# A nanobody against a GspG domain protein

How do you grip a surface where greasy side chains sit among acidic ones, beside a loop lined with polar backbone groups? Covering hydrocarbon is generally favorable, but every polar group stripped of water needs a new partner. That is the problem posed by our target, a type II secretion system protein GspG C-terminal domain-containing protein from Planctomycetia.

Here is the target: MLLLLAVSPGCNKYDYVLAQTNNLRAISLACQLYHSSYGTYPEELIEPELAPFLGGDFTLLVDEWGNSVNYQVTEKGFVLSSPGPDGESGTDDDIHMTHPEPDQ

And here is our starting nanobody: QVQLVESGGGLVRPGGSLRLSCAASGSISVIMRFGWYRQAPGKQRELVARITAKGRTDYADSVKGRFTISRDNAKNAVYLQMNSLKPEDTAVYYCNARVLGREDTDYWGQGTQVTVSS

Computed backbone of the complex, before any changes:
Amino acid sequence: MLLLLAVSPGCNKYDYVLAQTNNLRAISLACQLYHSSYGTYPEELIEPELAPFLGGDFTLLVDEWGNSVNYQVTEKGFVLSSPGPDGESGTDDDIHMTHPEPDQ
Amino acid sequence: QVQLVESGGGLVRPGGSLRLSCAASGSISVIMRFGWYRQAPGKQRELVARITAKGRTDYADSVKGRFTISRDNAKNAVYLQMNSLKPEDTAVYYCNARVLGREDTDYWGQGTQVTVSS
């Protein structure tokens, strides 16, 4: 985990939120690649078959504040979320990502 | 199923330095974060320093600039370098690790005594 994060400024709260948003994008892409390979989304993020798409281990599943990323399979895809700085889901500092994004 | 073993505590004079170590062993997927906590006699346990799997750190105000937390992921180990020690730093220091799983779990070491005295 050296090169992607070494360039991050790392000094502001906004930098951590952007970094975690990018981490969720990487996890989302891993789940989509898993789907392309296996025909389904993973049932949970801690599956050995997902690790190759995550970069070889499960470190990406830990958010910038040291908490685990939440994951739920839906009828059409999945939802990812990060609890944020306070470490509690369902608070104002949660970061969410839904795939596919809702239609308008 | 994870054990944490602290070492490096002891008696030191004010202004001195100590380095605490904590090694984790057992069935470990990813250590999401390590923390050092301390408890002085008659006081509640308090967070001293924390380091995440990605290397981000937080410190109690009372130790900023004097203490440095670091981790060695290959060894599943965390360290606390304590410089410019003061009598107020006297406490039992505890290692904490939160480990990723189906349910994330906190583990605690048994503690190591640090005494700063003339």

All structures here are computed, and the effect of each substitution is inferred from those models rather than measured. Numbering runs sequentially along each chain, without an antibody scheme. Each mutant is made from the current lead, our best nanobody so far, and compared with it.

## The CDR1 and CDR3 contacts

We begin with valine 30 to isoleucine, and the nanobody is predicted to bind worse. Either side chain at this CDR1 position rests against the target's Phe58, so the extra carbon finds no new partner, though that hardly explains a loss. We keep valine.

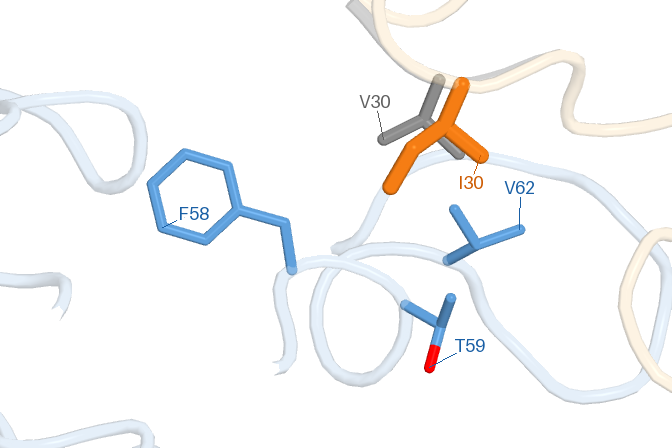
Valine 30 to isoleucine, with the old side chain gray, the new one orange, and target Phe58, Thr59 and Val62 blue. Throughout, dashed lines are the polar contacts of just the one model drawn; the discussion ignores those that don't recur across predictions.

Next come arginine 102 to asparagine and aspartate 104 to tyrosine, and predicted affinity is greatly diminished. In the current lead's CDR3, Arg102 grazes target Glu44 and Ile46, while Asp104 hydrogen-bonds to target Ser68. The mutant cannot be placed reliably on the target, so we can neither describe its contacts nor divide the blame.

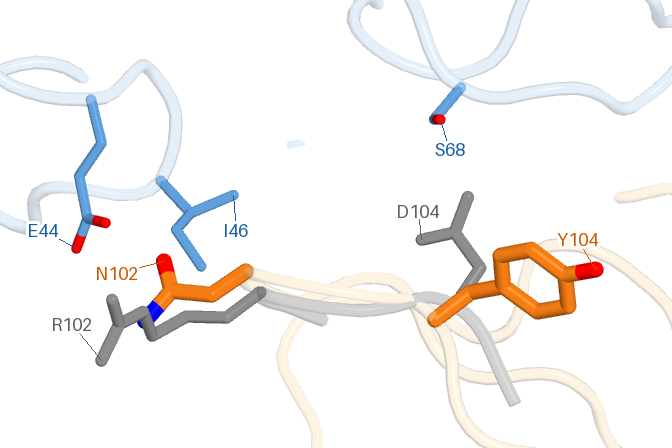
Arginine 102 to asparagine and aspartate 104 to tyrosine, with target Glu44, Ile46 and Ser68.

Following valine 30 to leucine and arginine 33 to leucine, computed affinity turns out lower. Leu30 still lies against target Phe58. Arg33 hydrogen-bonds to the target's Asn67 and Gly66 backbone, whereas Leu33 only brushes Gly66. Either CDR1 substitution could be responsible.

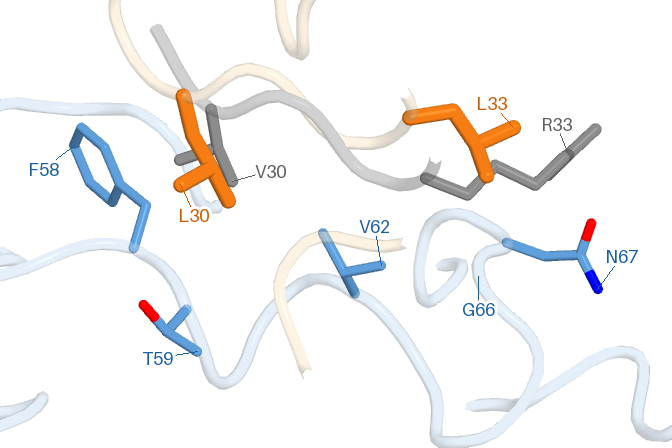
Valine 30 and arginine 33, each to leucine, with target Phe58, Gly66 and Asn67.

The mutant carrying aspartate 104 to threonine is modelled to bind less tightly than the current lead. Threonine has a hydroxyl, yet it fails to keep the hydrogen bond to target Ser68. Elsewhere, the nanobody's Arg33 loses its hydrogen bonds and its Arg56 bonds to the target's Glu64 backbone, so the cost may not be purely local.

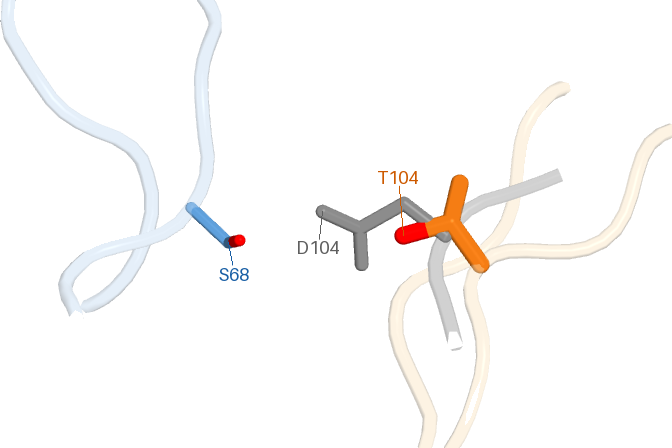
Aspartate 104 to threonine, with target Ser68.

As for arginine 56 to threonine with glycine 101 to tyrosine, the nanobody ends up with worse predicted binding. In CDR3, Tyr101 meets target Ile46 and Ser68 and hydrogen-bonds to the Val69 backbone, while the nanobody's Glu103 bonds to Ser68. But position 56, in CDR2, lets go of target Tyr16, Leu100 comes off target Ile46, and Arg33 loses its hydrogen bonds. The new contacts apparently do not repay the old.

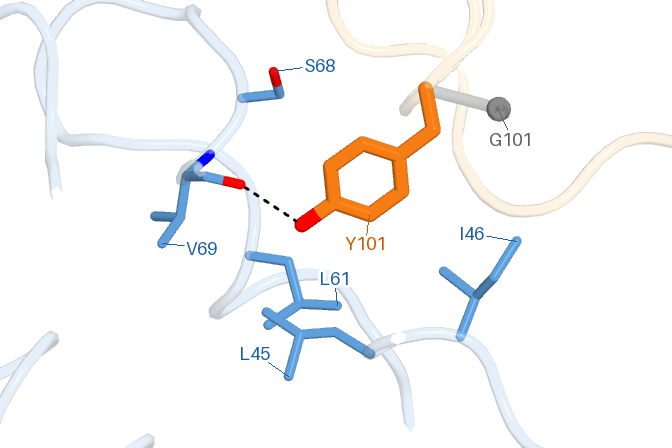
Glycine 101 to tyrosine, with target Ile46, Ser68 and Val69.

With aspartate 104 to histidine, expected affinity is diminished. Histidine finds no lasting partner, and the bond to target Ser68 disappears with no other contact changes. This suggests that a compact carboxylate, a good hydrogen-bond acceptor, suits that serine. Our starting sequence remains the current lead.

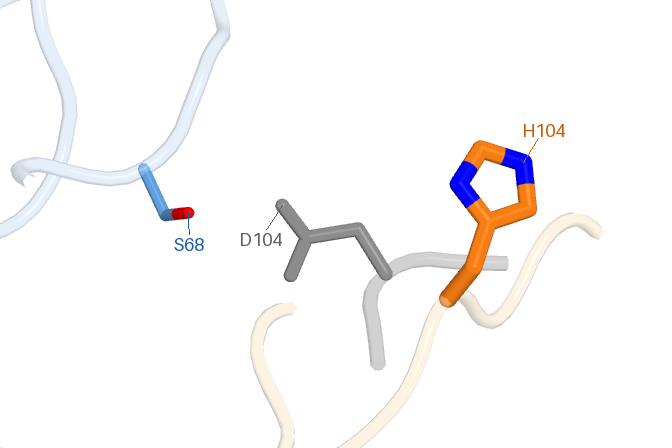
Aspartate 104 to histidine, with target Ser68.

## CDR1 beside the target's Gly66 and Phe58

Following arginine 33 to tyrosine, predicted affinity turns out higher. Tyrosine gives up arginine's hydrogen bonds to target Gly66 and Asn67 and merely skims Gly66. However, the nanobody's Arg50 and Lys54 gain hydrogen bonds to the target backbone, at Trp65 and Thr59 respectively. The benefit may therefore be indirect, through the seating of neighboring CDR2. This mutant becomes the current lead.

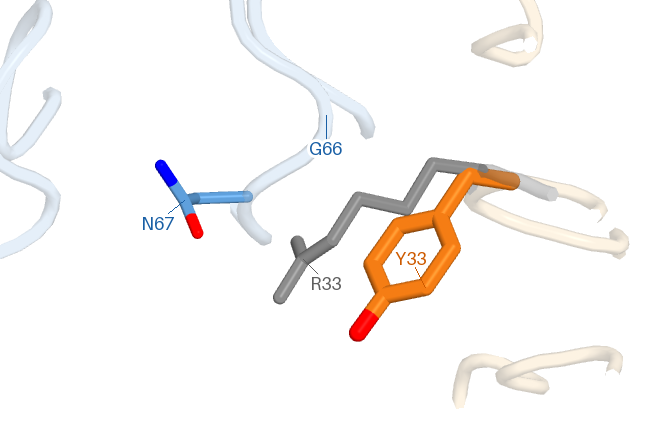
Arginine 33 to tyrosine, with target Gly66 and Asn67.

The mutant with serine 29 to isoleucine is computed to bind more tightly. The small, polar serine scarcely reaches target Phe58, while isoleucine nestles against Phe58 and Ile46, plausibly shielding these greasy side chains from water. The nanobody's Ala53 also settles onto target Thr59. We carry Ile29 forward with Tyr33.

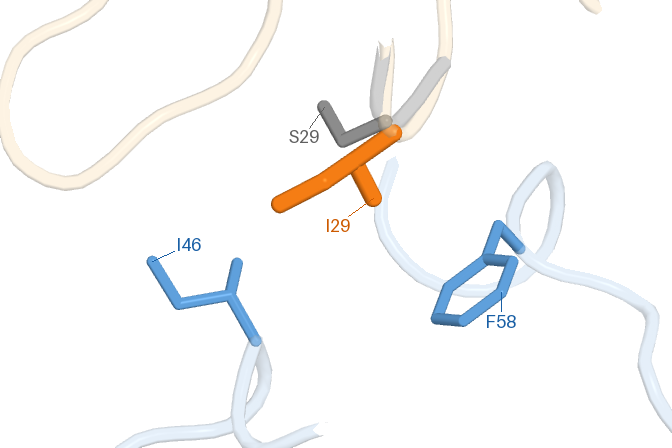
Serine 29 to isoleucine, with target Ile46 and Phe58.

As for isoleucine 29 to leucine with glycine 101 to valine, modelled binding ends up far worse. In the current lead, Ile29 lies on target Ile46 and Phe58, and Gly101 just brushes Ile46. The mutant has no trustworthy bound arrangement, so altered branching at 29 and lost flexibility at 101 are only guesses at the cause.

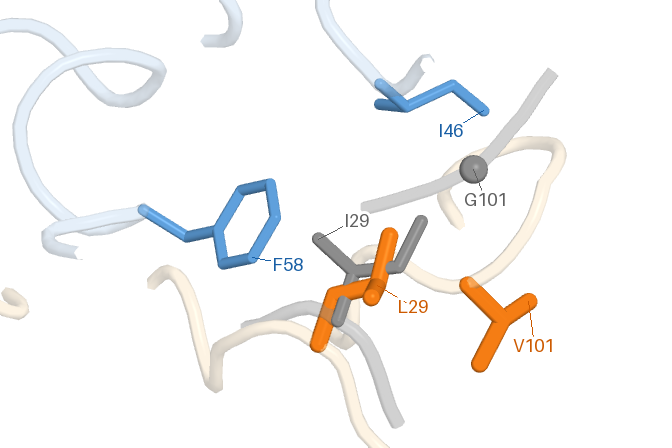
Isoleucine 29 to leucine and glycine 101 to valine, with target Ile46 and Phe58.

## CDR2 along the target loop, and the patch around Ile46

With alanine 53 to valine and arginine 56 to leucine, predicted affinity improves. Val53 keeps alanine's partners, target Thr59 and Val62, but offers them more hydrocarbon. Position 56 trades packing and hydrogen bonding with target Tyr16 for contact with Trp65, whose broad ring is a natural partner for leucine.

Elsewhere, Lys54 gains a salt bridge to target Glu64 but loses its bond to Thr59, and Arg102 settles on target Ile46. Val30 and Leu100 slip off target Val62 and Ser68, respectively. We cannot credit either substitution alone, and both enter the current lead.

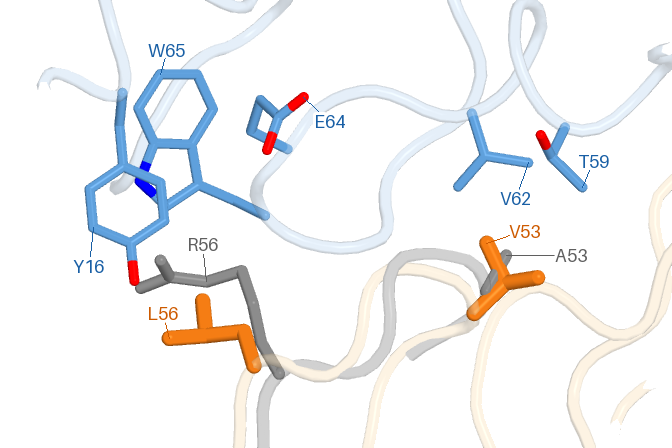
Arginine 56 to leucine and alanine 53 to valine, with target Tyr16, Thr59, Val62 and Trp65.

After lysine 54 to tryptophan and leucine 100 to valine, computed affinity turns out lower. Trp54 spreads over target Asn23, Thr59, Leu60 and Glu64 and hydrogen-bonds to the Val62 and Asp63 backbone, but it cannot form lysine's salt bridge. The shorter Val100 gives up leucine's packing against target Ile46 and Leu61. Arg102 also leaves Ile46, though Val30 regains target Val62. The lost charge, the looser CDR3, or both may outweigh the gains.

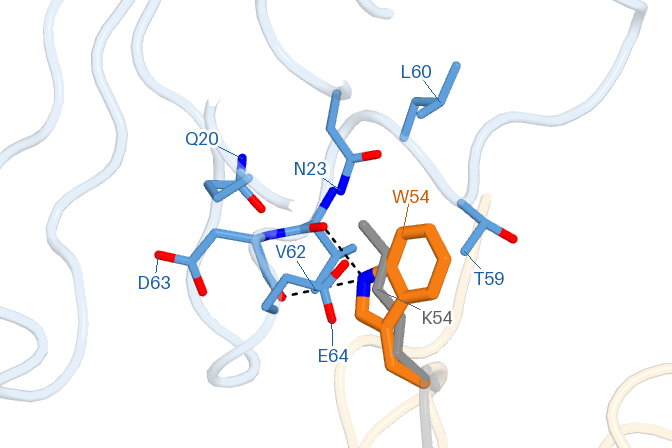
Lysine 54 to tryptophan, with target Asn23, Thr59, Leu60, Val62, Asp63 and Glu64.

The mutant combining isoleucine 29 to valine and aspartate 104 to valine is expected to bind less tightly. Val29, a carbon shorter, holds target Phe58 but no longer reaches Ile46. The Val104 side chain cannot hydrogen-bond to target Ser68, and Arg102 stops leaning on target Glu44. Either substitution could be costly.

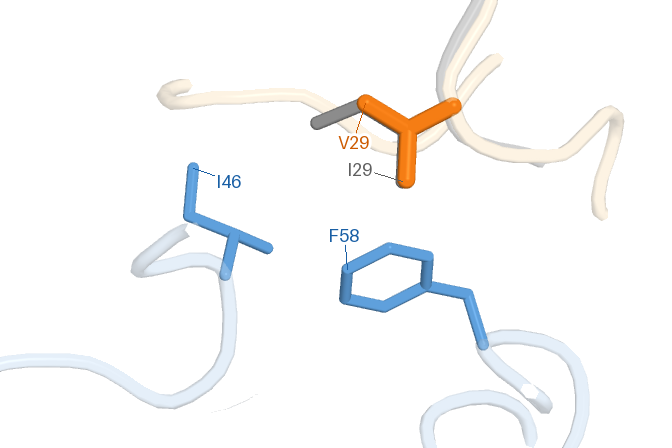
Isoleucine 29 to valine, with target Ile46 and Phe58.

As for lysine 54 to arginine, the nanobody is predicted to bind about as well as before. Arginine preserves the salt bridge to target Glu64 and the bond to the Val62 backbone, adding backbone bonds at Thr59 and Asp63. These may only repay the cost of displacing water. Lysine stays.

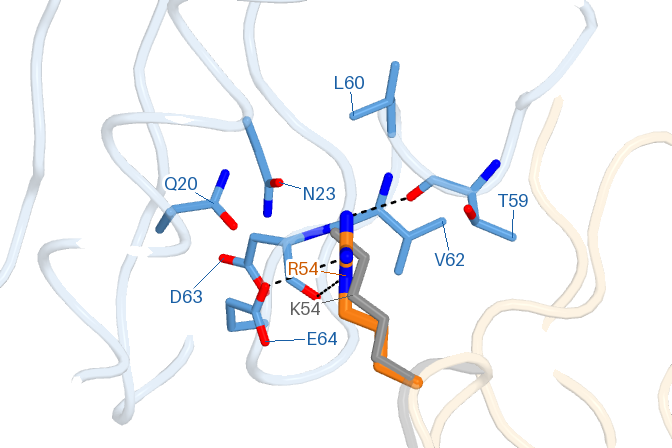
Lysine 54 to arginine, with target Thr59, Val62, Asp63 and Glu64.

With isoleucine 29 to threonine and leucine 56 to tryptophan, modelled affinity is diminished. The smaller, more polar Thr29 loses hold of target Ile46 and Phe58, while Trp56 stays on target Trp65. The nanobody's Thr52 gains contact with Trp65 and a bond to the target's Glu64 backbone, and Lys54 meets target Thr59. Lost packing at 29 is a likely cause, though this pair cannot prove it.

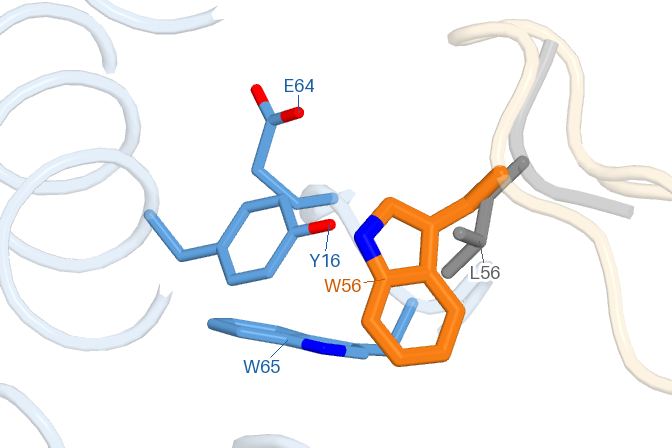
Leucine 56 to tryptophan, with target Tyr16, Glu64 and Trp65.

Following valine 53 to threonine and aspartate 104 to threonine, predicted affinity turns out much lower. Thr53 puts a hydroxyl in place of a methyl, keeping target Thr59 but losing Val62, and Thr104 drops the bond to target Ser68. Lys54 also loses its bond to Val62 and Arg102 its packing on target Glu44, although Val30 picks up Val62. Thr104 was unfavorable alone in an earlier lead, and polarity at 53 may compound the damage.

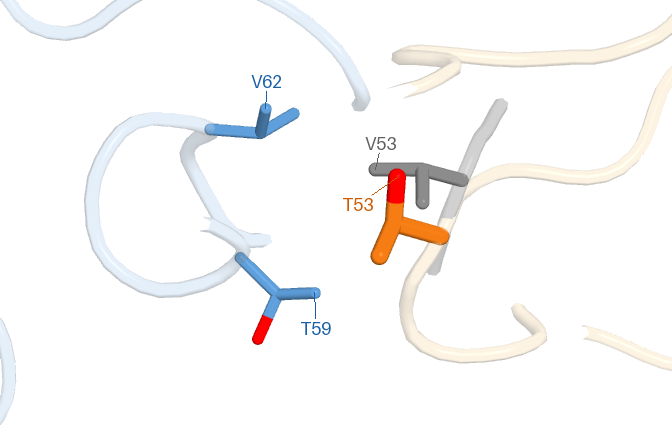
Valine 53 to threonine, with target Thr59 and Val62.

The mutant with lysine 54 to tyrosine and leucine 56 to arginine is computed to bind about as tightly as the current lead. Tyr54 forfeits the salt bridge but lies along target Thr59, Val62, Asp63 and Glu64, hydrogen-bonding to the backbone at Thr59 and Val62. Arg56 returns to target Tyr16 in place of Trp65. Gains and losses may cancel, and we adopt neither substitution.

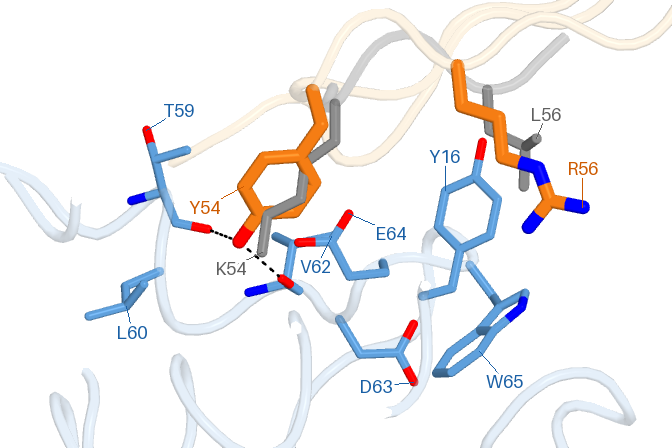
Lysine 54 to tyrosine and leucine 56 to arginine, with target Tyr16, Thr59, Val62, Glu64 and Trp65.

## The whole interface

Our best design combines serine 29 to isoleucine, arginine 33 to tyrosine, alanine 53 to valine and arginine 56 to leucine. Its interface is modelled with confidence, and it is predicted to bind far better than the starting nanobody.

Here is its sequence: QVQLVESGGGLVRPGGSLRLSCAASGSIIVIMYFGWYRQAPGKQRELVARITVKGLTDYADSVKGRFTISRDNAKNAVYLQMNSLKPEDTAVYYCNARVLGREDTDYWGQGTQVTVSS

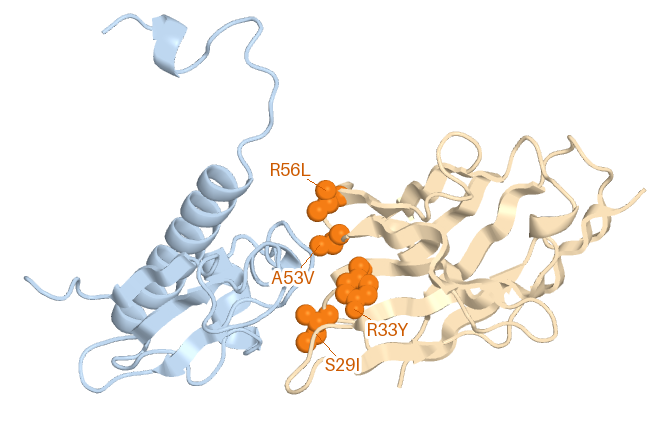
The final complex, with the target pale blue, the nanobody pale orange, and the side chains that differ from the start as orange spheres.

So what does this target want? In CDR1, the predictions favor isoleucine at 29, spanning target Ile46 and Phe58, and valine at 30 beside it. Met32, never varied, rests on target Val62, Asn67 and Ser68. At 33 they prefer tyrosine to arginine, despite its scant direct contact.

In CDR2, they favor the nonpolar pair Val53 and Leu56, facing target Val62 and Trp65. Position 54 bonds to the target backbone, and lysine or arginine there also pairs with Glu64, though the tyrosine mutant suggests that this charge can be traded. In CDR3, they favor keeping Leu100 on target Ile46 and Leu61, Arg102 in a salt bridge with target Glu44, and especially Asp104 bonded to target Ser68.

The predictions argue against replacing Asp104 or enlarging Val30. More tentatively, because the evidence comes from paired substitutions, they discourage shorter side chains at 29 or 100, polarity at 53 and bulk at 101.